Engineer: The target is a DUF3846 domain-containing protein: MKTVKVTTDNKVSIIDVDFSDFKSIQQAIGGSFETVHTQLMADYFKNPSVIMLVDEEGLVKGLSENALGCALYGTARHGYPIVGDLIFGIVVGEDIVGPENPEAMIERLIGTFIGLKRV

The starting nanobody, numbered sequentially like the target, is: EVKLVESGGGLVQPGGSLRLSCAASGRISSFSYVGWYRQTPGKQRDLVAGIFAQGLIIYGDSVKGRFTISRDNTKNTVYLQMNSLKPEDTAVYYCAAARSFLIYLSDADYWGQGTQVTVSS

Structure prediction before any mutation:
């Protein structure tokens, strides 16, 4: 499936991820992952099912902050930055899938956050 | 400890321009995020523009294309260039510094005292 990846140096891309295969997700992120959901993301994407998948050990590994991730997460309230590369997912029942329109997702992000570079 | 001081507000005609400055007495480069917010009487502060240490920028929908935020770390200052001003831009403008984009304004580490912008038609 296609999804959007955002790197710590603010590059955005569409990548292929098999959300049913933990190794595929781990390769995209660079490690074991956790899911993150906030009301800000739900409101921003107008979709309450949108989540970020991030490295669950990123702080221990000393990974760089992901500025877009921090913005969508609201790090100031929650005490920890979002670090490392991230991908988006959509929760459907018990499954995670890619966004229905990953091109629209990238265009929305680039239109909101100046300084993202599509690669 | 850091103090934030806004300046550059004033009275301007519709279509005019102003440049706001948010000067820090400490190290502004140590903040992950600096944002401009504005408030009219009886309302909550609204996002105008924000800038992240990594260079990402966000604008409120009503100011996109008219306002430009920038940072000069050598002067410990964040600027807001406001062009094509409208009466609806009349407000007190505040700068804030924090570790991330502010969903909850109470999470800001520091706030300035504010500067008045009045756009008179």
């Amino acid at each position: 499936m296609k999804t959007v990846k955002v790197t710590t140096d603010n590059k955005v891309s569409i990548i292929d991820v098999d959300f049913s295969d933990f190794k595929s997700i781990q390769q995209a992120i660079g490690g074991s992952f956790e899911t993150v959901h906030t009301q800000l993301m739900a409101d921003y994407f107008k979709n309450p099912s949108v989540i970020m998948l991030v490295d669950e050990e990123g702080l221990v590994k000393g990974l760089s902050e992901n500025a877009l991730g921090c913005a969508l997460y609201g790090t100031a309230r929650h005490g920890y930055p979002i670090v490392g590369d991230l991908i988006f997912g959509i929760v459907v029942g018990e499954d995670i899938v890619g966004p229905e329109n990953p091109e629209a997702m990238i265009e929305r992000l680039i239109g909101t956050f100046i300084g993202l570079k599509r690669v | 400890e850091v103090k934030l001081v806004e300046s550059g507000g004033g009275l301007v005609q519709p279509g005019g321009s102003l440049r706001l400055s948010c000067a820090a007495s400490g190290r502004i480069s140590s903040f992950s995020y600096v944002g401009w917010y504005r408030q009219t009487p009886g309302k909550q502060r609204d996002l105008v523009a924000g800038i992240f240490a990594q260079g990402l920028i966000i604008y409120g929908d009503s100011v996109k294309g008219r306002f430009t935020i920038s940072r000069d770390n050598t002067k410990n200052t964040v600027y807001l260039q406001m062009n094509s001003l409208k009466p609806e831009d009349t407000a007190v403008y505040y700068c804030a510094a924090a570790r991330s984009f502010l969903i909850y304004l109470s999470d800001a580490d520091y706030w300035g005292q504010g500067t008045q912008v009045t756009v008179s038609s």

Analyst: All structures and binding outcomes here are computed predictions, not measurements.

Engineer: The first variant makes G55→S in the binder's CDR2 loop and D107→E in CDR3. G55 grazes target I114, while D107 lies against target A76 and forms a salt bridge with R77. Can these changes be regarded as beneficial?

Analyst: Yes, they are predicted to help, and this variant becomes the parent for further changes. S55 hydrogen-bonds to target N10, and binder A53 settles against target A67. E107 loses the salt bridge, so the new serine hydroxyl is the likelier contributor, though neither change is isolated.

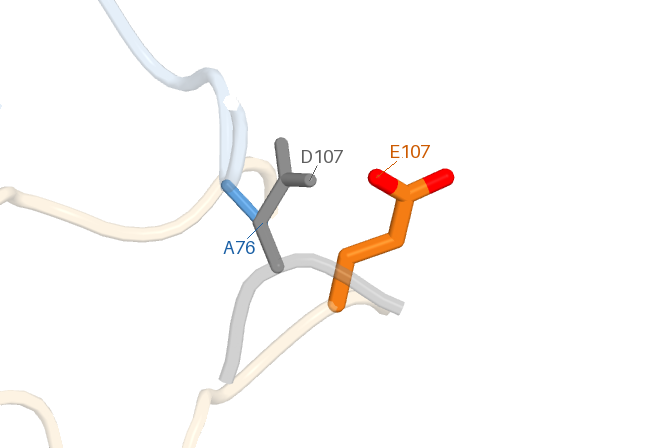
D107→E near target A76, with the old binder laid onto the new pose, the old side chain gray, the new orange and the target blue. Each close-up shows one of several predicted models, with close polar atoms joined by dashes; the text follows the consensus of the predictions, so the two can differ.

Engineer: Next come F52→I, F101→Y, L102→N and L105→I. F52 touches target A71, F101 meets target Y80 and P81, and both leucines skim the target around G74. True or false: these would boost affinity.

Analyst: True, predicted affinity goes up, and all four carry forward. The pose shifts. I52 contacts target A71 and F113, Y101 hydrogen-bonds to target E65 and touches C70, N102 rests on target G74, and I105 brushes target R77. Binder E107 now forms a salt bridge with that arginine. The added polar pairings may help, but the credit belongs to the set.

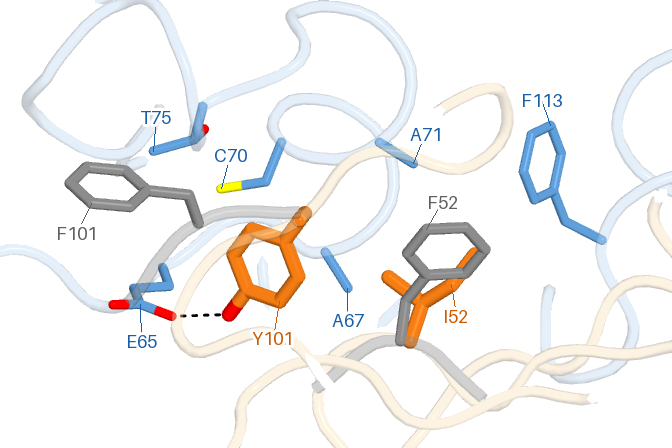
F101→Y and F52→I with target E65, C70, A71 and F113, the old binder overlaid on the new pose.

Engineer: Binder Y59 rests on target I114, and Y101 has those contacts with E65 and C70. Could Y59→W with Y101→L cost the binder some grip?

Analyst: Yes, the predicted grip loosens greatly, so the parent stays. No reliable pose emerges. Leucine cannot supply tyrosine's hydrogen bond, and tryptophan may be too bulky, but either explanation is an inference.

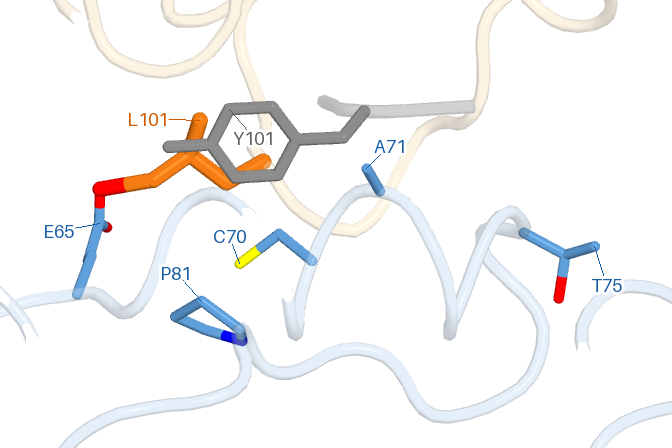
Y101→L beside target E65, C70 and A71.

Engineer: Y59→W now comes with S100→K, replacing a serine that sits against target T75 and A76. Can this pair be considered beneficial?

Analyst: No, it is predicted to be highly detrimental, and the binder cannot be placed with confidence. Tryptophan is common to both setbacks, which casts suspicion on it without clearing the lysine.

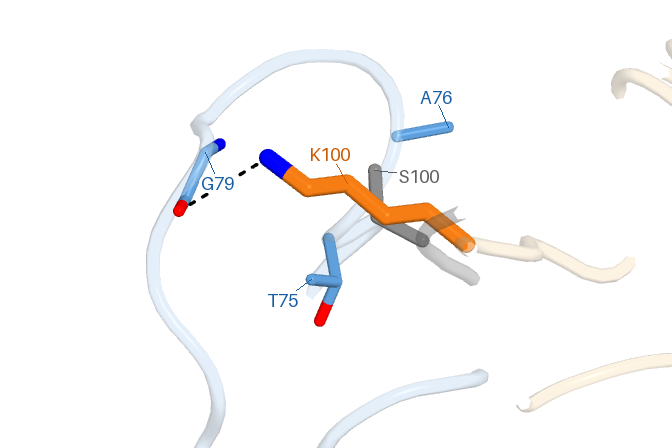
S100→K beside target T75, A76 and G79.

Engineer: Binder I52 touches target A71 and F113, while L56 nestles among target N10, A67, L68, F113, G115 and L116. True or false: I52→Y with L56→N would raise affinity.

Analyst: False; predicted affinity falls sharply, with no dependable pose to inspect. Asparagine plausibly suits that largely nonpolar patch poorly, though the tyrosine could also contribute.

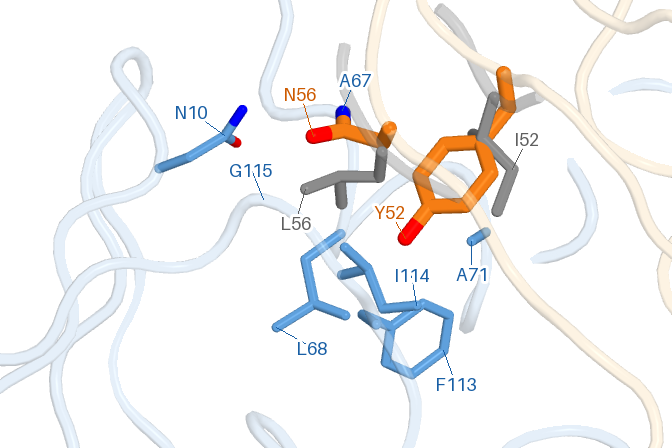
L56→N and I52→Y laid onto the parent's pose, with target N10, A67, L68, A71 and F113.

Engineer: Consider A53→D, I57→M, N102→M and Y104→E. The old residues touch target A67, I114, G74 and L40 respectively, and I57 also shares a backbone hydrogen bond with I114. Could these weaken the grip?

Analyst: Yes, the modelled grip is far looser, and the binder's placement is uncertain. Putting carboxylates beside nonpolar A67 and L40 may be costly, because charges give up water reluctantly. The methionines' effects cannot be separated out.

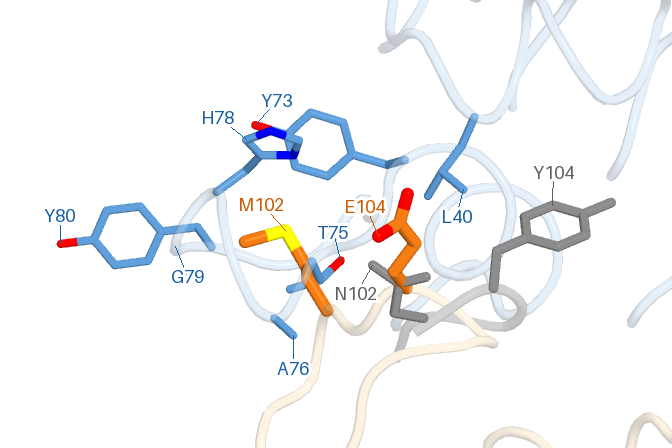
N102→M and Y104→E laid onto the parent's pose, with target L40, T75 and A76.

Engineer: Binder I58 leans on target T112, and N102 on target G74. Can I58→L with N102→S be regarded as beneficial?

Analyst: No, it is predicted to be inconsequential, and the parent is kept. Both replacements retain the same partners, probably because one stays aliphatic and the other small and polar.

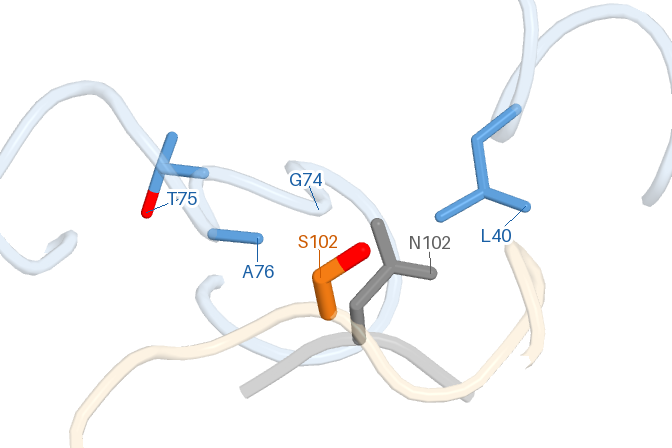
N102→S with target G74, T75 and A76.

Engineer: Binder S55 hydrogen-bonds to target N10, and S100 contacts target T75 and A76. True or false: S55→K with S100→P would boost affinity.

Analyst: False; computed affinity goes down. K55 loses the hydrogen bond and only skims the target around N10, while P100 holds no consistent contact. Lysine may be too long for serine's role, and proline may constrain CDR3 awkwardly.

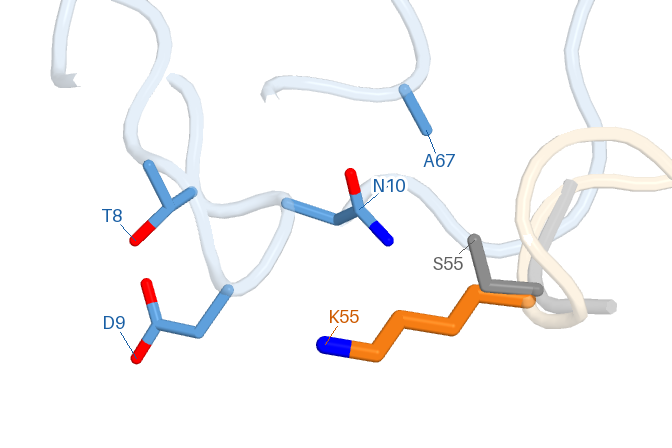
S55→K near target T8, D9 and N10.

Engineer: Binder A53 touches target A67, and Y104 touches target L40. Could A53→V with Y104→F cost some grip?

Analyst: No, the predicted grip stays about as before, and neither change is kept. V53 adds target E65 and C70 to its neighbours, and F104 adds target Y44 and F113. The contacts don't explain why this wider footprint brings no gain.

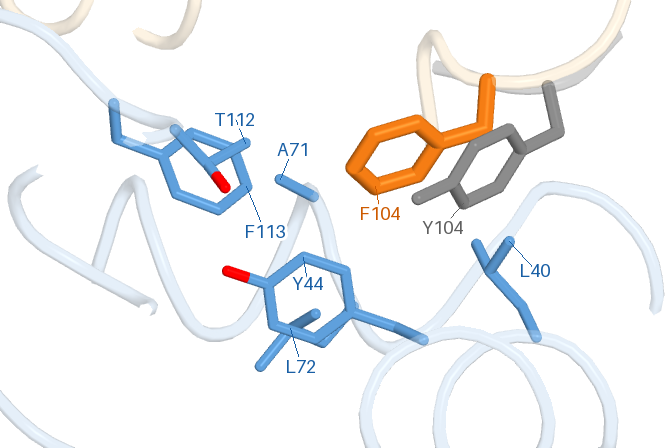
Y104→F among target L40, Y44 and F113.

Engineer: Now take S100→Y and Y101→F. S100 lies against target T75 and A76, while Y101 bonds to target E65 and touches C70. Can this pair be considered beneficial?

Analyst: Yes, the predicted benefit is large, and this is the new parent. Y100 takes over the hydrogen bond to E65 and spreads across target C70, T75, A76 and P81, while F101 rests on target A71. Elsewhere, binder R99 gains a salt bridge to E65, N102 bonds to the backbone of target T75, and I103 reaches target Y44. Tyrosine probably fills space that serine left open, helping seat the loop, although the two changes share the credit.

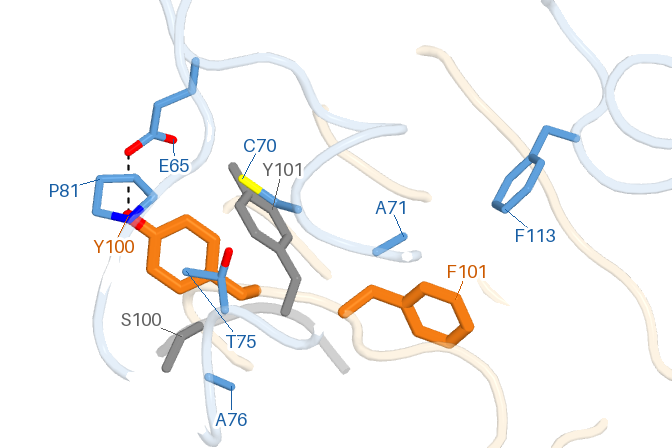
S100→Y and Y101→F with target E65, C70, A71, T75, A76 and P81.

Engineer: Binder I57 lies against target I114, their backbones hydrogen-bonded, and I58 touches target T112. True or false: I57→L with I58→L would improve affinity.

Analyst: False; expected affinity drops steeply. The local contacts survive, and L58 even adds target F113, but binder R99 and Y100 lose their bonds to target E65. Since I58→L was tolerated in an earlier parent, suspicion falls on position 57. Isoleucine branches close to the backbone and favors an extended chain, which may help orient the binder.

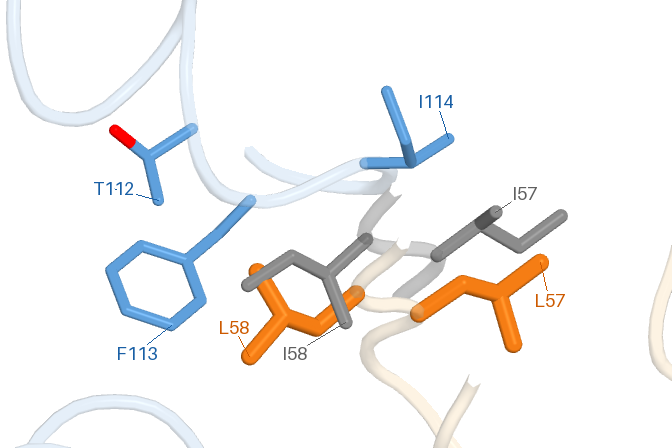
I57→L and I58→L along target T112, F113 and I114.

Engineer: Binder L56 now contacts target N10, G115 and L116, and Y100 bonds to target E65 while covering the neighbouring patch. Could L56→I with Y100→R loosen the grip?

Analyst: Yes, the predicted grip loosens severely. I56 stays well surrounded, but R100 keeps only target T75 and P81. Binder R99 loses its salt bridge, and N102 its bond to T75. Arginine apparently cannot stand in for the ring, despite the nearby acid, though I56 may share the blame.

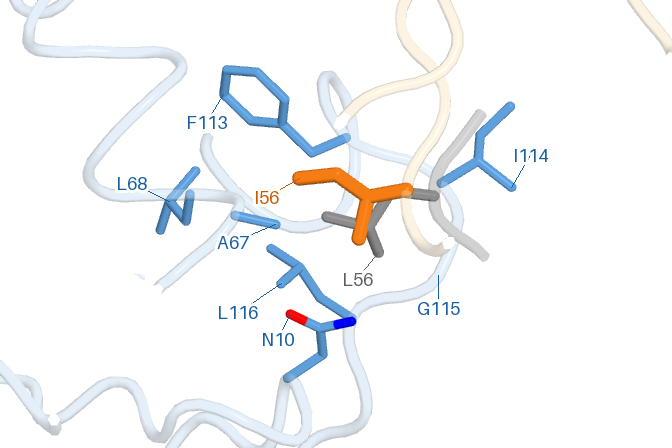
L56→I among target N10, A67, L68, F113, G115 and L116.

Engineer: Next are F101→G, N102→V, I103→L and E107→G. F101 touches target A71, and N102 bonds to the backbone of target T75 and A76. I103 contacts target Y44, A71 and L72, with a backbone bond to A71, and E107 pairs with target R77. Can this set be regarded as beneficial?

Analyst: No, it is detrimental in the prediction. G101 and L103 make only glancing contact, V102 and G107 make nothing lasting, and binder R99 and Y100 let go of target E65. Removing a ring and two polar partners probably unsettles CDR3.

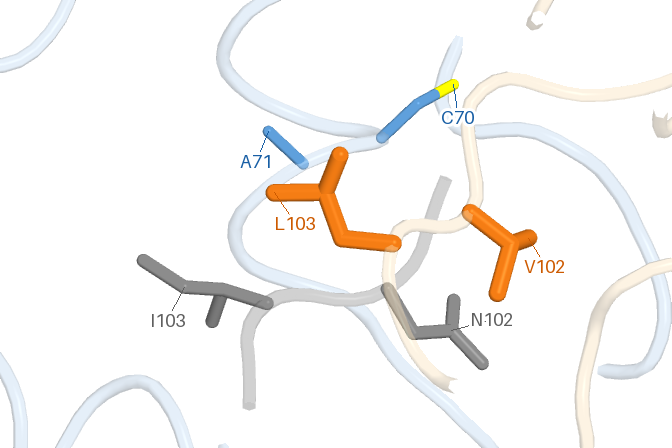
I103→L and N102→V near target C70 and A71, the old binder overlaid on the new pose.

Engineer: Another variant combines S55→T, N102→V, I103→G and E107→D. S55 bonds to target N10, and the others have the parent's contacts just described. True or false: affinity would rise.

Analyst: False; modelled affinity declines. T55 keeps the hydrogen bond and D107 the salt bridge. However, V102 retains only contact with target A76, G103 merely grazes target L40, and binder R99 and Y100 again lose their bonds to E65. That suggests positions 102 and 103, with their lost backbone bonds, as the likelier cause.

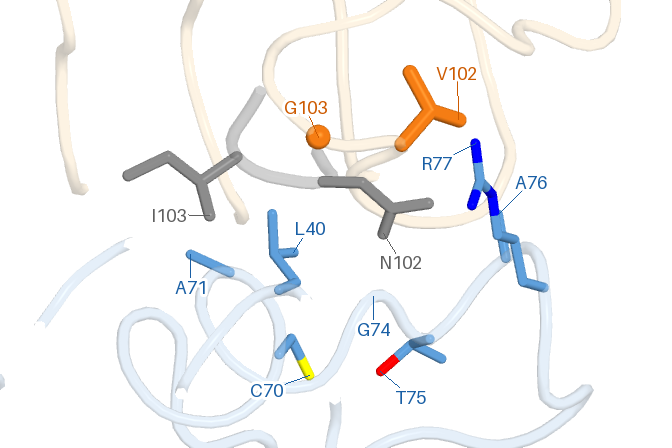
N102→V and I103→G with target L40, A71, T75 and A76.

Engineer: With binder S55 bonded to target N10 and I58 against target T112, could S55→L and I58→Y cost some grip?

Analyst: Yes, the predicted grip loosens. Y58 still meets T112, but L55 has no hydroxyl and only brushes N10. The missing hydrogen bond is a plausible reason, consistent with the earlier lysine there.

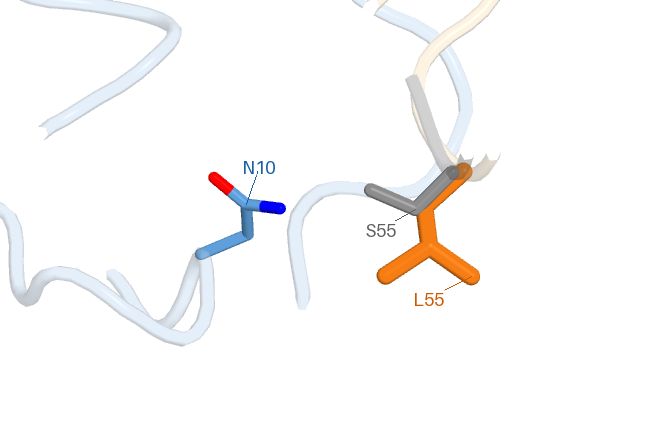
S55→L beside target N10.

Engineer: Binder I58 contacts target T112, and R99 forms the salt bridge with target E65. Can I58→D with R99→K be considered beneficial?

Analyst: No, it is predicted to be strongly detrimental. D58 lies against target F113, an unpromising neighbour for a charge. K99 finds no stable partner, and binder Y100 loses E65 too. Lysine keeps arginine's charge but may lack the necessary reach and geometry. Either change could dominate.

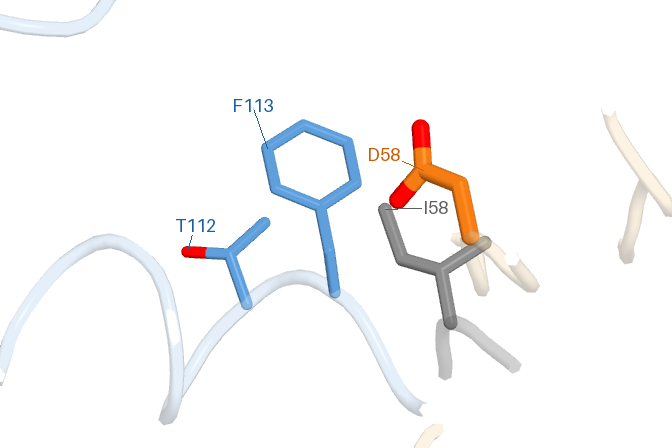
I58→D beside target T112 and F113.

Engineer: Which design comes out best overall?

Analyst: The parent established by S100→Y and Y101→F, which is predicted to bind far better than the start. Position 101 is back to its original phenylalanine, so the net changes are F52→I, G55→S, S100→Y, L102→N, L105→I and D107→E.

Its sequence is: EVKLVESGGGLVQPGGSLRLSCAASGRISSFSYVGWYRQTPGKQRDLVAGIIAQSLIIYGDSVKGRFTISRDNTKNTVYLQMNSLKPEDTAVYYCAAARYFNIYISEADYWGQGTQVTVSS

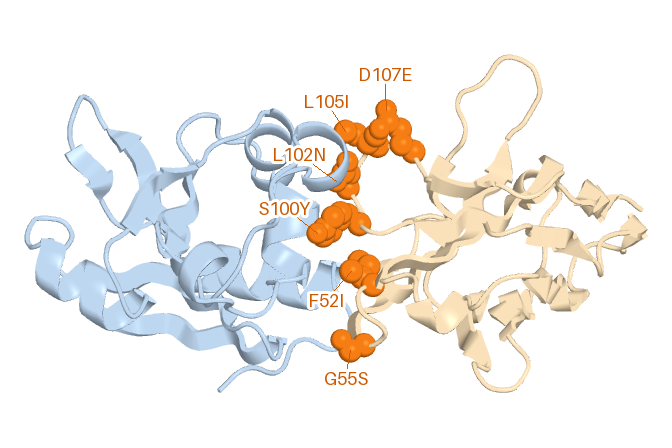
The whole final complex, with the target pale blue, the binder pale orange and side chains that differ from the start as orange spheres.

Engineer: What does this target want from a binder?

Analyst: Because the changes come in groups, individual preferences are inferred. In CDR2, the predictions favor a small hydroxyl at 55 for target N10, beside a mostly nonpolar run of I52, L56, I57, I58 and Y59 covering target T112 through L116. I57 also pairs its backbone with target I114.

In CDR3, they favor R99 and Y100 converging on target E65, F101 against target A71, and a small polar residue at 102, where asparagine bonds to the backbone of target T75 and A76. Bulky, largely nonpolar residues at 103 to 105 cover the target around L40 and Y44, and an acid at 107 pairs with target R77.

They disfavor variants that put polar or charged groups on nonpolar patches, long side chains at 55, tryptophan at 59, or glycine or proline in the contacting stretch of CDR3. Even conservative swaps fare poorly when R99 and Y100 lose their hold on target E65.